Scientist: The starting design is a 63-residue minibinder against a DUF7344 domain-containing protein from Natrialbaceae.

The target sequence: MKYGVSMKPQTENPNDGETPSVASTDLFVAFSAERRQHALAYLAQKPAAIPLGDLAEYLTLVEGDPSYDRYERVLTDLYHNHVPKLVDAGIVTYERETELVALSVTRRVLSPYLQLAELETVSSASND

The starting binder: KKEYLETVKIYKGYLKDDPEYMFRLNKAESTLNDLDDNLTDEEKIFFMQFFKFARRQIRRILN

Computed backbone of the complex, before any changes:
């Protein structure tokens, strides 16, 4: 008798206090920049929160032409543009005091978009 | 939206022998079909980036 309701109790389960669902529009915002695509792919591979500086370093290497000047521009762009967008979309959390960033959604939520961005293979073991 | 679906169809022709990319193209098509006919700017940017990746794969196959 825990029903009558529906096969989609998505909105009626108030125990989803964290980020119970992320709308597709938020995911498209999150994945609408190549830098954010790579950021989310990297975060999806991490078991825990990482420093924003570590994320910036990774992105600088992935984008090519690494230098301290590029790192600083990447870090600045992350802090002022991408992290706020991802936090507003409900996809990451950022702790200002520790400067740690982490996903607030599961990898499963991101996987379809990562696959389309060539950042996750479509078969679990496939690689080049 | 119609032009994006047409692009998927064209790229499927080029990538028909690449099963992993055919999966991506089928998923992109399914995703586009679930969206409103008037794509948002973010949706357009995402799919344009996807098409850039697909073109890169086509170039690898064609040398």
């Amino acid at each position: 008798m825990k029903y009558g309701v529906s096969m989609k109790p998505q909105t009626e389960n108030p125990n989803d206090g964290e980020t119970p669902s992320v709308a597709s529009t938020d995911l498209f915002v999150a994945f609408s920049a190549e830098r954010r695509q790579h950021a989310l792919a990297y975060l999806a591979q991490k078991p825990a929160a990482i420093p924003l500086g570590d994320l910036a370093e990774y992105l600088t290497l992935v984008e090519g032409d690494p230098s301290y000047d590029r790192y600083e521009r990447v870090l600045t762009d992350l802090y002022h543009n991408h992290v706020p967008k991802l936090v507003d979309a409900g996809i990451v959390t950022y702790e200002r005091e520790t400067e740690l960033v982490a996903l607030s959604v599961t990898r499963r939520v991101l996987s379809p978009y990562l696959q389309l961005a060539e950042l996750e293979t479509v078969s679990s073991a496939s690689n080049d | 939206k119609k032009e994006y679906l047409e692009t998927v169809k064209i790229y499927k022709g080029y990538l028909k022998d690449d099963p992993e990319y055919m999966f991506r193209l089928n998923k992109a098509e399914s995703t586009l079909n679930d969206l409103d006919d008037n794509l948002t700017d973010e949706e357009k940017i995402f799919f344009m980036q996807f098409f850039k990746f697909a073109r890169r794969q086509i170039r690898r196959i064609l040398n």

How does it sit on the target?

Colleague: Every structure and outcome here is computed, not measured. The binder uses mainly its second and third helices. Helix 2 lies along the target's stretch from Pro112 to Val122, while helix 3 runs from target Phe28 and Ser32 across to Glu118. In the middle, binder Phe46 touches target Phe28, Phe31, Tyr113 and Leu116.

Scientist: The first trial is F47L, in helix 3, where binder Phe47 rests against target Phe28. Would you keep the variant or drop it?

Colleague: Drop it; predicted binding suffers. The variant cannot be placed reliably, so its contacts are unknown. Leucine may be a poor substitute where two aromatic rings meet.

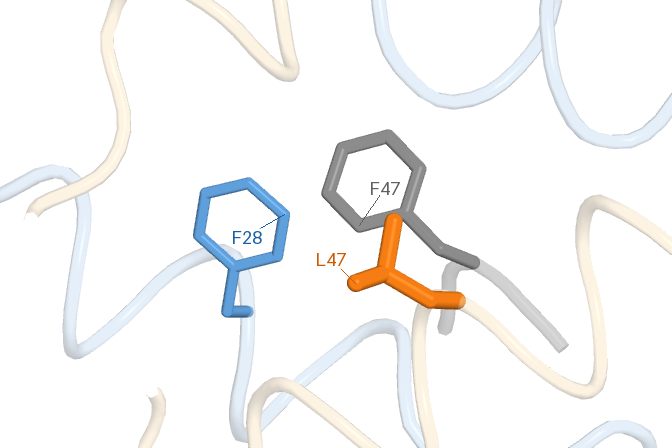
F47L overlaid on the earlier pose beside target Phe28, with the old side chain gray, the new one orange and target residues blue. These views use one predicted model apiece and draw its polar contacts as dashes; some don't hold up in repeat predictions, and the text doesn't count them.

Scientist: F47V replaces that same ring against target Phe28 with valine. What is the expected effect?

Colleague: It is expected to diminish binding, and again no dependable pose emerges. Both smaller aliphatic residues fall short, suggesting that this position needs phenylalanine's reach or flat face.

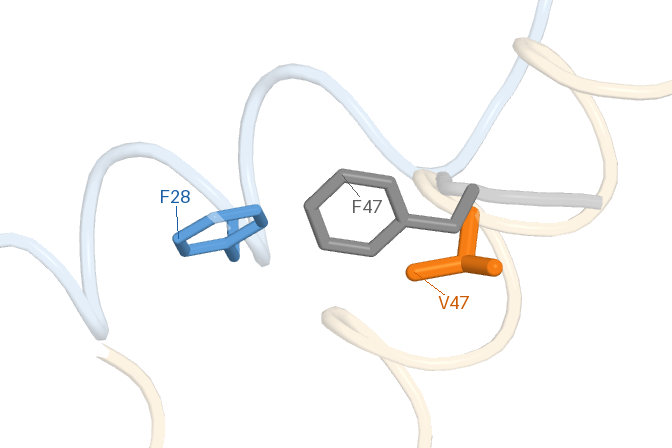
F47V overlaid on the earlier pose beside target Phe28.

Scientist: Binder Glu42, in helix 3, touches target Phe28, Val29 and Ser32. Can E42D out-bind the running best, still the starting design?

Colleague: No, it is predicted to fall short. Aspartate keeps the charge on a shorter side chain, but with no trustworthy pose, contacts cannot explain the result.

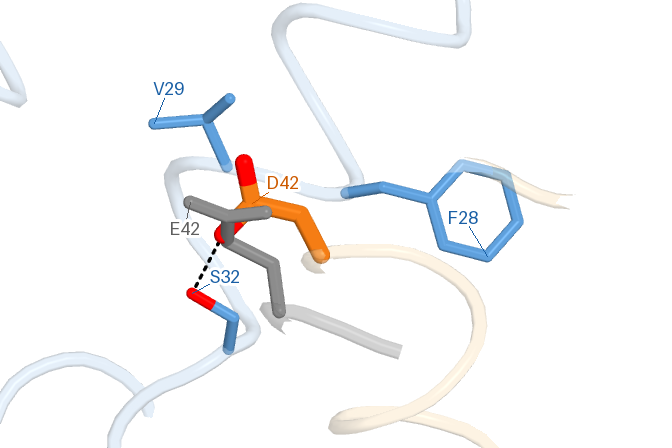
E42D with target Phe28, Val29 and Ser32.

Scientist: Binder Lys27, in helix 2, lies against target Pro112 and Leu116. Would you expect K27I to loosen the hold?

Colleague: No, it greatly tightens the predicted hold and becomes the running best. Ile27 keeps both partners and adds target Gln115, which binder Phe23 and Arg24 now also lean against. Binder Arg24 loses its contact with target Val122, as does binder Ile45 with target Ser32. A branched hydrocarbon probably suits the nonpolar proline and leucine better than charged lysine does.

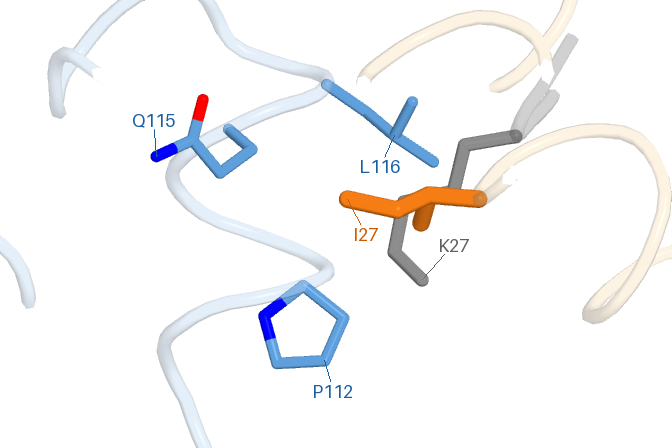
K27I with target Pro112, Gln115 and Leu116.

Scientist: With Ile27 carried forward, the next trial is F53K. Binder Phe53, in helix 3, covers target Ala117 and Glu118. Is the result stronger or weaker?

Colleague: Weaker, by prediction. Lys53 touches the same residues, but the salt bridge from binder Arg56 to target Glu118 disappears. A positive charge beside glutamate looks attractive, yet it may disturb the arginine already paired there.

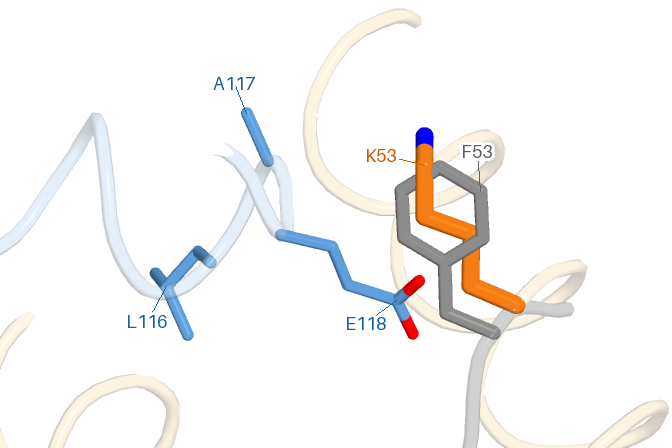
F53K with target Leu116, Ala117 and Glu118.

Scientist: E42D is now made on the Ile27 design, where binder Glu42 still meets target Phe28, Val29 and Ser32. Keep it or drop it?

Colleague: Either way; computed binding hardly shifts, and the running best retains Glu42. Asp42 holds those contacts and adds a hydrogen bond to target Ser32, without a clear benefit here.

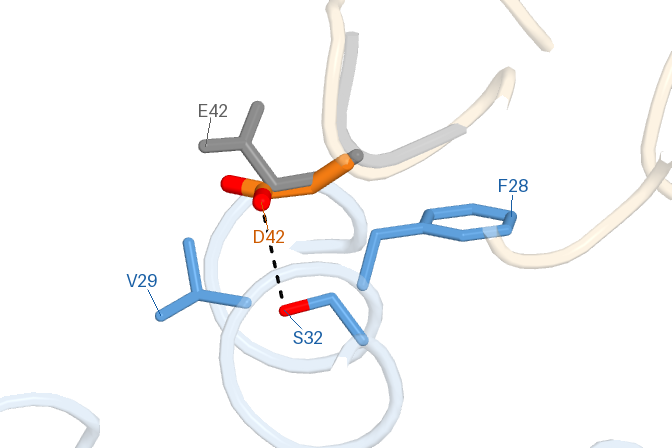
E42D beside target Phe28, Val29 and Ser32.

Scientist: What effect is expected from F53R, which puts arginine in place of the ring on target Ala117 and Glu118?

Colleague: It is expected to diminish binding sharply. Arg53 keeps those neighbors and hydrogen-bonds to the backbone of target Leu116. However, binder Arg56 loses its salt bridge to target Glu118, and binder Glu42 comes away from target Phe28. As with lysine, a second positive charge near Arg56 seems disruptive.

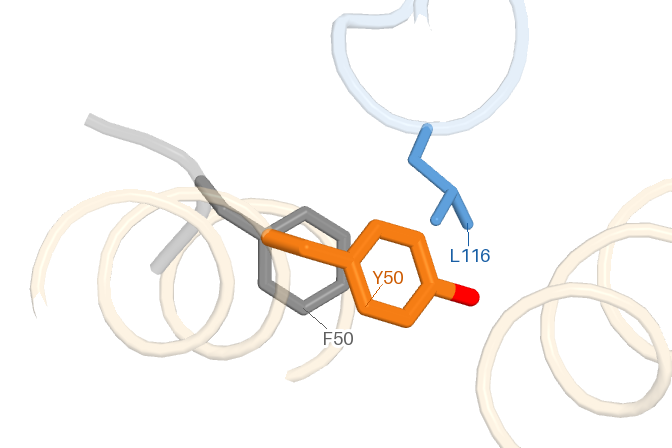
F53R with target Leu116, Ala117 and Glu118.

Scientist: Just ahead of that arginine trial in the series, and made on the same running best, comes F50Y. Binder Phe50, in helix 3, sits against target Leu116. Can the variant out-bind the running best?

Colleague: No, it is predicted to fall far short, with no reliable placement. Tyrosine adds only a hydroxyl, but that group may be costly to bury against leucine, or may simply not fit.

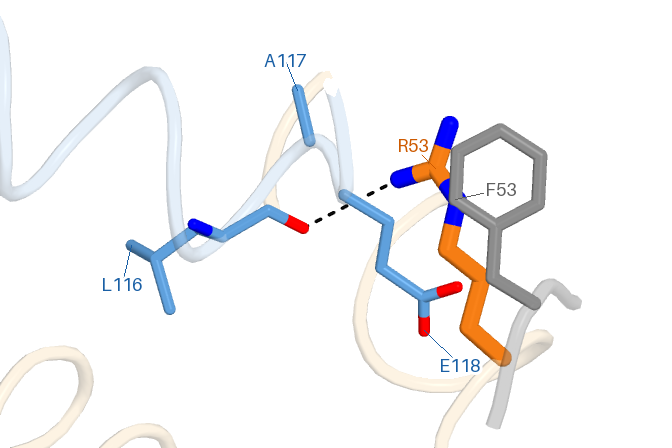
F53R beside target Leu116, Ala117 and Glu118.

Scientist: Binder Phe23, in helix 2, contacts target Gln115 and Val122. Would F23K loosen the hold?

Colleague: No, the modelled hold tightens, and Lys23 joins Ile27 in the running best. It keeps target Val122 and gives up Gln115, while binder Arg24 regains its contact with Val122. Lysine may suit this acidic stretch of the target, although it forms no salt bridge.

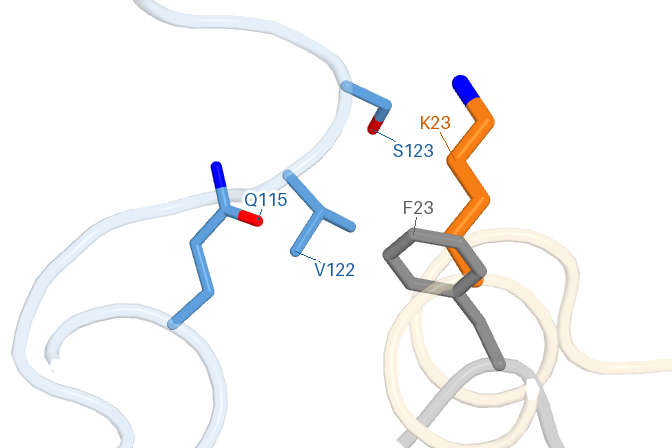
F23K with target Gln115, Val122 and Ser123.

Scientist: Next door, binder Arg24 hydrogen-bonds to the backbone of target Gln115 and Glu120 and touches Val122. Would R24K make a stronger or weaker binder?

Colleague: Much weaker, in the prediction. Lys24 trades those contacts for a salt bridge with target Glu118, and binder Ile27 loses target Gln115. Charge alone seems insufficient: arginine's broad guanidinium group can bridge backbone oxygens in a way lysine struggles to copy.

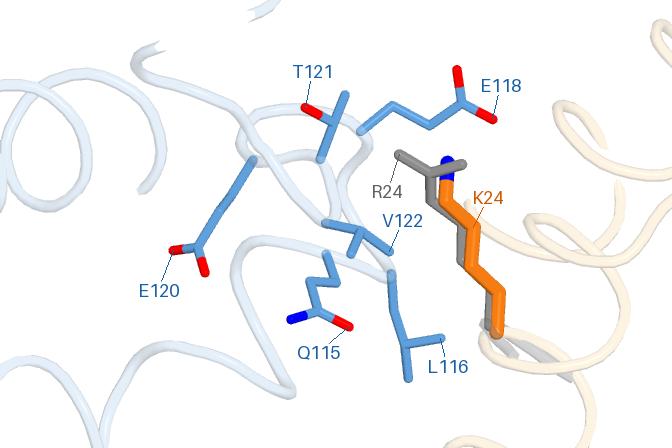
R24K with target Gln115, Glu118, Glu120 and Val122.

Scientist: E42D returns, now alongside Lys23 and Ile27, with binder Glu42 against target Phe28, Val29 and Ser32. Would you keep it?

Colleague: Keep it; predicted binding improves, making this the running best. Asp42 retains those contacts and hydrogen-bonds to target Ser32. The shorter side chain may position its carboxylate well, but the same bond brings no gain in the Phe23 design. The contacts do not explain that dependence on background.

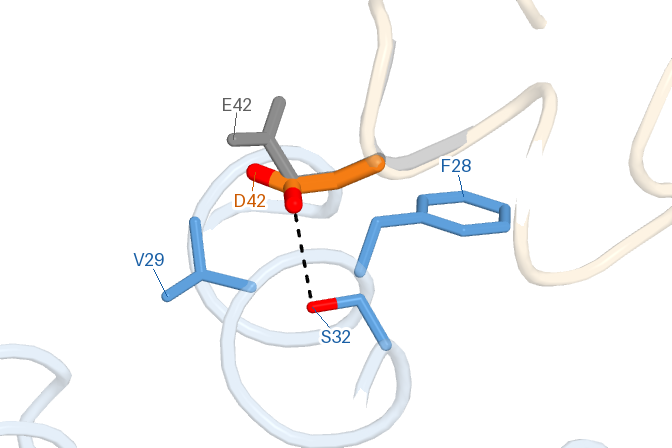
E42D near target Phe28, Val29 and Ser32.

Scientist: What is the expected effect of R24N? Binder Arg24 now rests on target Gln115 and Val122 while bonding to the backbone of Gln115 and Glu120.

Colleague: It is expected to diminish binding severely, and the pose becomes uncertain. Asparagine can donate hydrogen bonds, but it is probably too short to span those backbone groups.

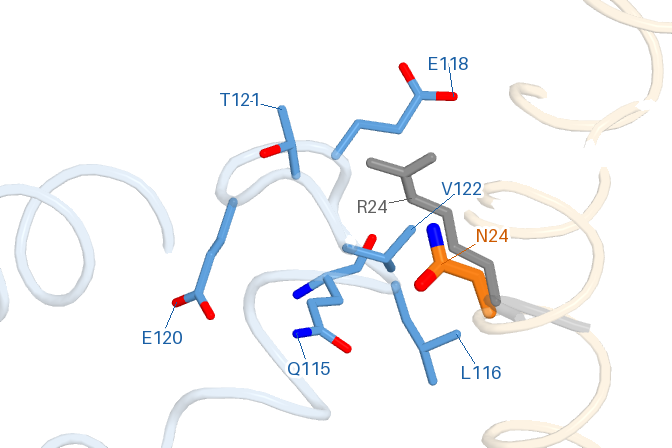
R24N overlaid on the earlier pose near target Gln115, Glu120 and Val122.

Scientist: F50M swaps the binder's ring on target Leu116 for methionine. Can it out-bind the running best?

Colleague: No, its computed binding falls far short. Met50 still touches target Leu116, but binder Ala28 no longer does. Taken with tyrosine, this suggests a need for a side chain that is both rigid and wholly nonpolar.

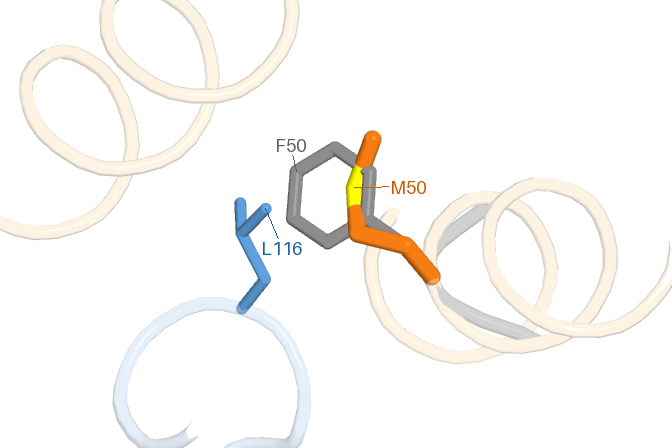
F50M with target Leu116.

Scientist: Would R24F loosen the hold? It replaces the binder arginine that reaches target Gln115, Glu120 and Val122.

Colleague: Yes, the predicted hold loosens greatly, leaving no credible pose. Phenylalanine offers bulk, but its ring cannot donate the hydrogen bonds that seem to anchor this part of the target.

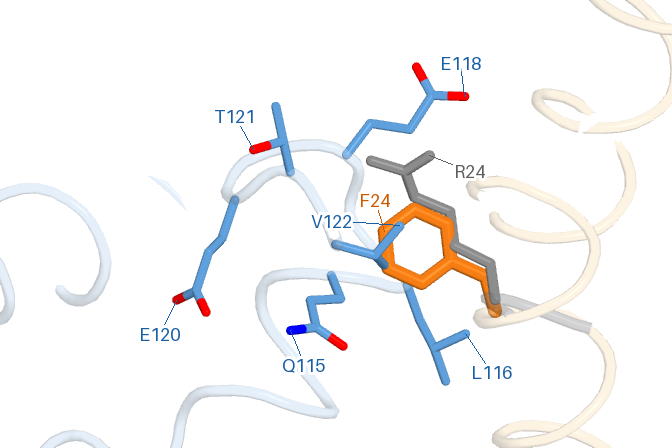
R24F overlaid on the earlier pose near target Gln115, Glu120 and Val122.

Scientist: Binder Gln49, in helix 3, hydrogen-bonds to target Gln37. With Q49F, would you call the binder stronger or weaker?

Colleague: Weaker, as modelled. Phe49 lies against target Ala33 and Glu34 instead, and binder Ile27 loses target Pro112 and Gln115. The new packing apparently fails to repay the lost hydrogen bond and the disturbance at helix 2.

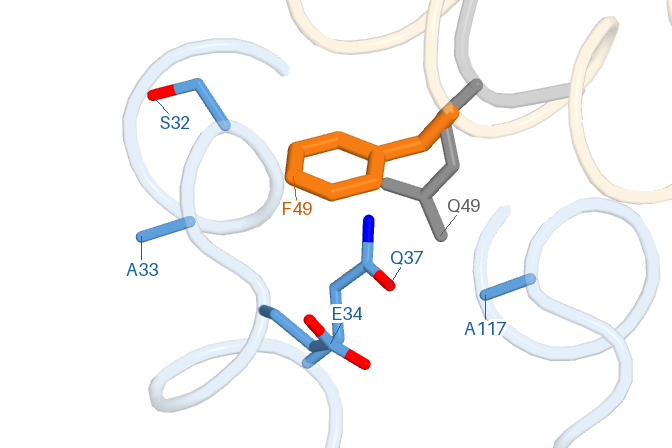
Q49F with target Ala33, Glu34 and Gln37.

Scientist: F53H puts histidine where binder Phe53 meets target Ala117 and Glu118. Keep or drop?

Colleague: Either way; predicted binding is about the same, so Phe53 stays. His53 preserves both contacts. A flat, largely uncharged ring seems sufficient, and unlike lysine or arginine it leaves binder Arg56's salt bridge intact.

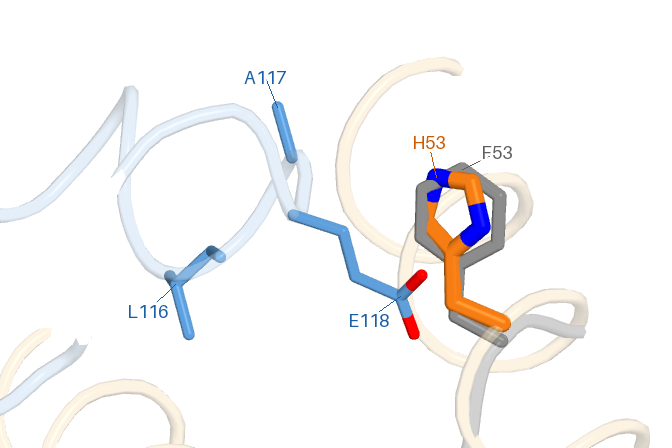
F53H with target Leu116, Ala117 and Glu118.

Scientist: What should we expect from Q49W, which replaces the binder glutamine bonded to target Gln37?

Colleague: It is expected to diminish binding. Trp49 touches target Glu34, and the bond to Gln37 is gone. Both aromatic replacements lose that bond, which suggests the polar partnership matters more than added surface.

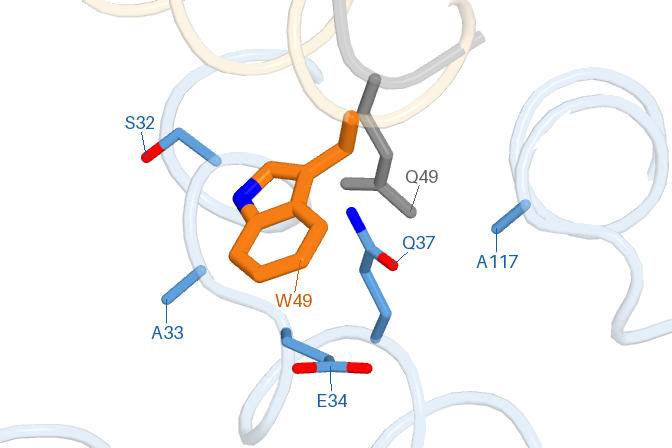
Q49W with target Ala33, Glu34 and Gln37.

Scientist: Binder Tyr21, in helix 2, lies against target Glu118 and hydrogen-bonds to it. Can Y21R out-bind the running best?

Colleague: No, it is predicted to fall far behind, with no dependable pose. Arginine could in principle pair with glutamate, but binder Arg56 is already nearby. Tyrosine's neutral ring and hydroxyl may fit better than another positive charge.

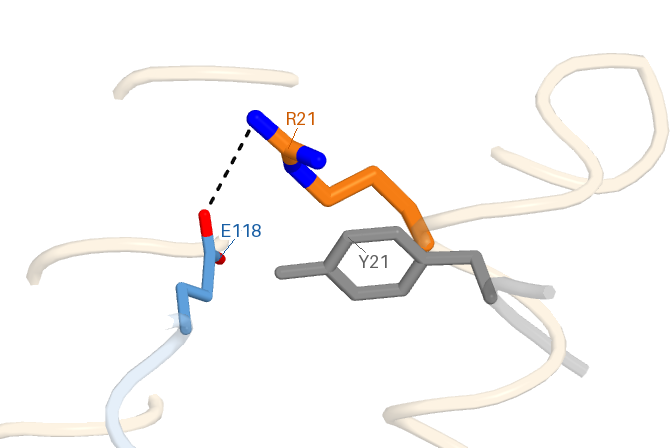
Y21R with target Glu118.

Scientist: Binder Glu43, in helix 3, touches target Phe28. Would you expect E43W to loosen the hold?

Colleague: Yes, the computed hold loosens greatly, and the variant's placement is unclear. Tryptophan may crowd the binder residues already gathered around target Phe28, though no contacts are available to confirm that.

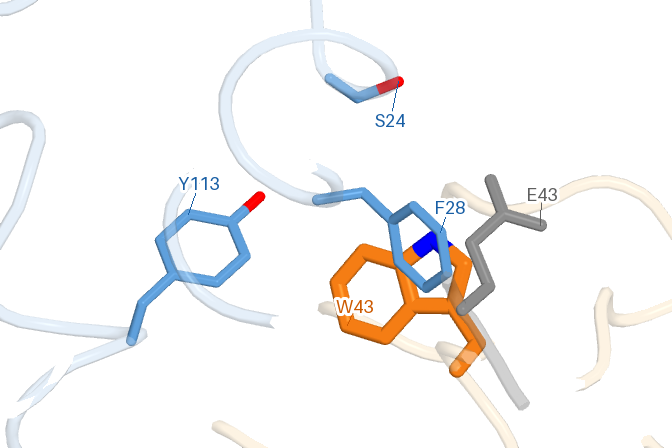
E43W with target Ser24, Phe28 and Tyr113.

Scientist: Which design is best overall?

Colleague: The one carrying F23K+K27I+E42D. It is predicted to bind far better than the start, and its interface is modelled with confidence.

Its sequence: KKEYLETVKIYKGYLKDDPEYMKRLNIAESTLNDLDDNLTDDEKIFFMQFFKFARRQIRRILN

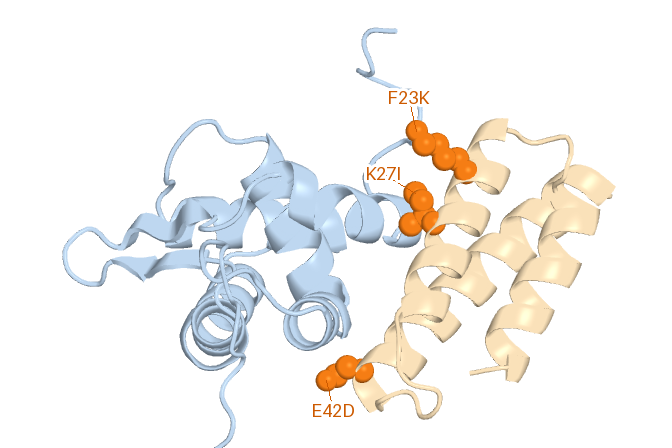
The whole final complex, with the target pale blue, the binder pale orange and the side chains changed by F23K+K27I+E42D as orange spheres.

Scientist: What does this target want from a binder?

Colleague: The predictions favor close nonpolar packing around target Phe28 and Leu116. That means phenylalanine at binder positions 47 and 50, and isoleucine at 27, the mutation with the largest predicted gain. Binder Phe46 spans both patches, though no trial tests it.

Around that core, they favor specific polar partners: binder Arg24 for the backbone of target Gln115 and Glu120, binder Tyr21 for target Glu118, and binder Gln49 for target Gln37. On the binder, position 53 accepts phenylalanine or histidine, position 23 prefers lysine to phenylalanine, and Asp42 helps only in the design that has both Lys23 and Ile27.

They disfavor smaller aliphatic residues at binder position 47, a hydroxyl or flexible chain at 50, positive charge at 21 or 53, bulky aromatics at 43 or 49, and replacing Arg24, even with lysine.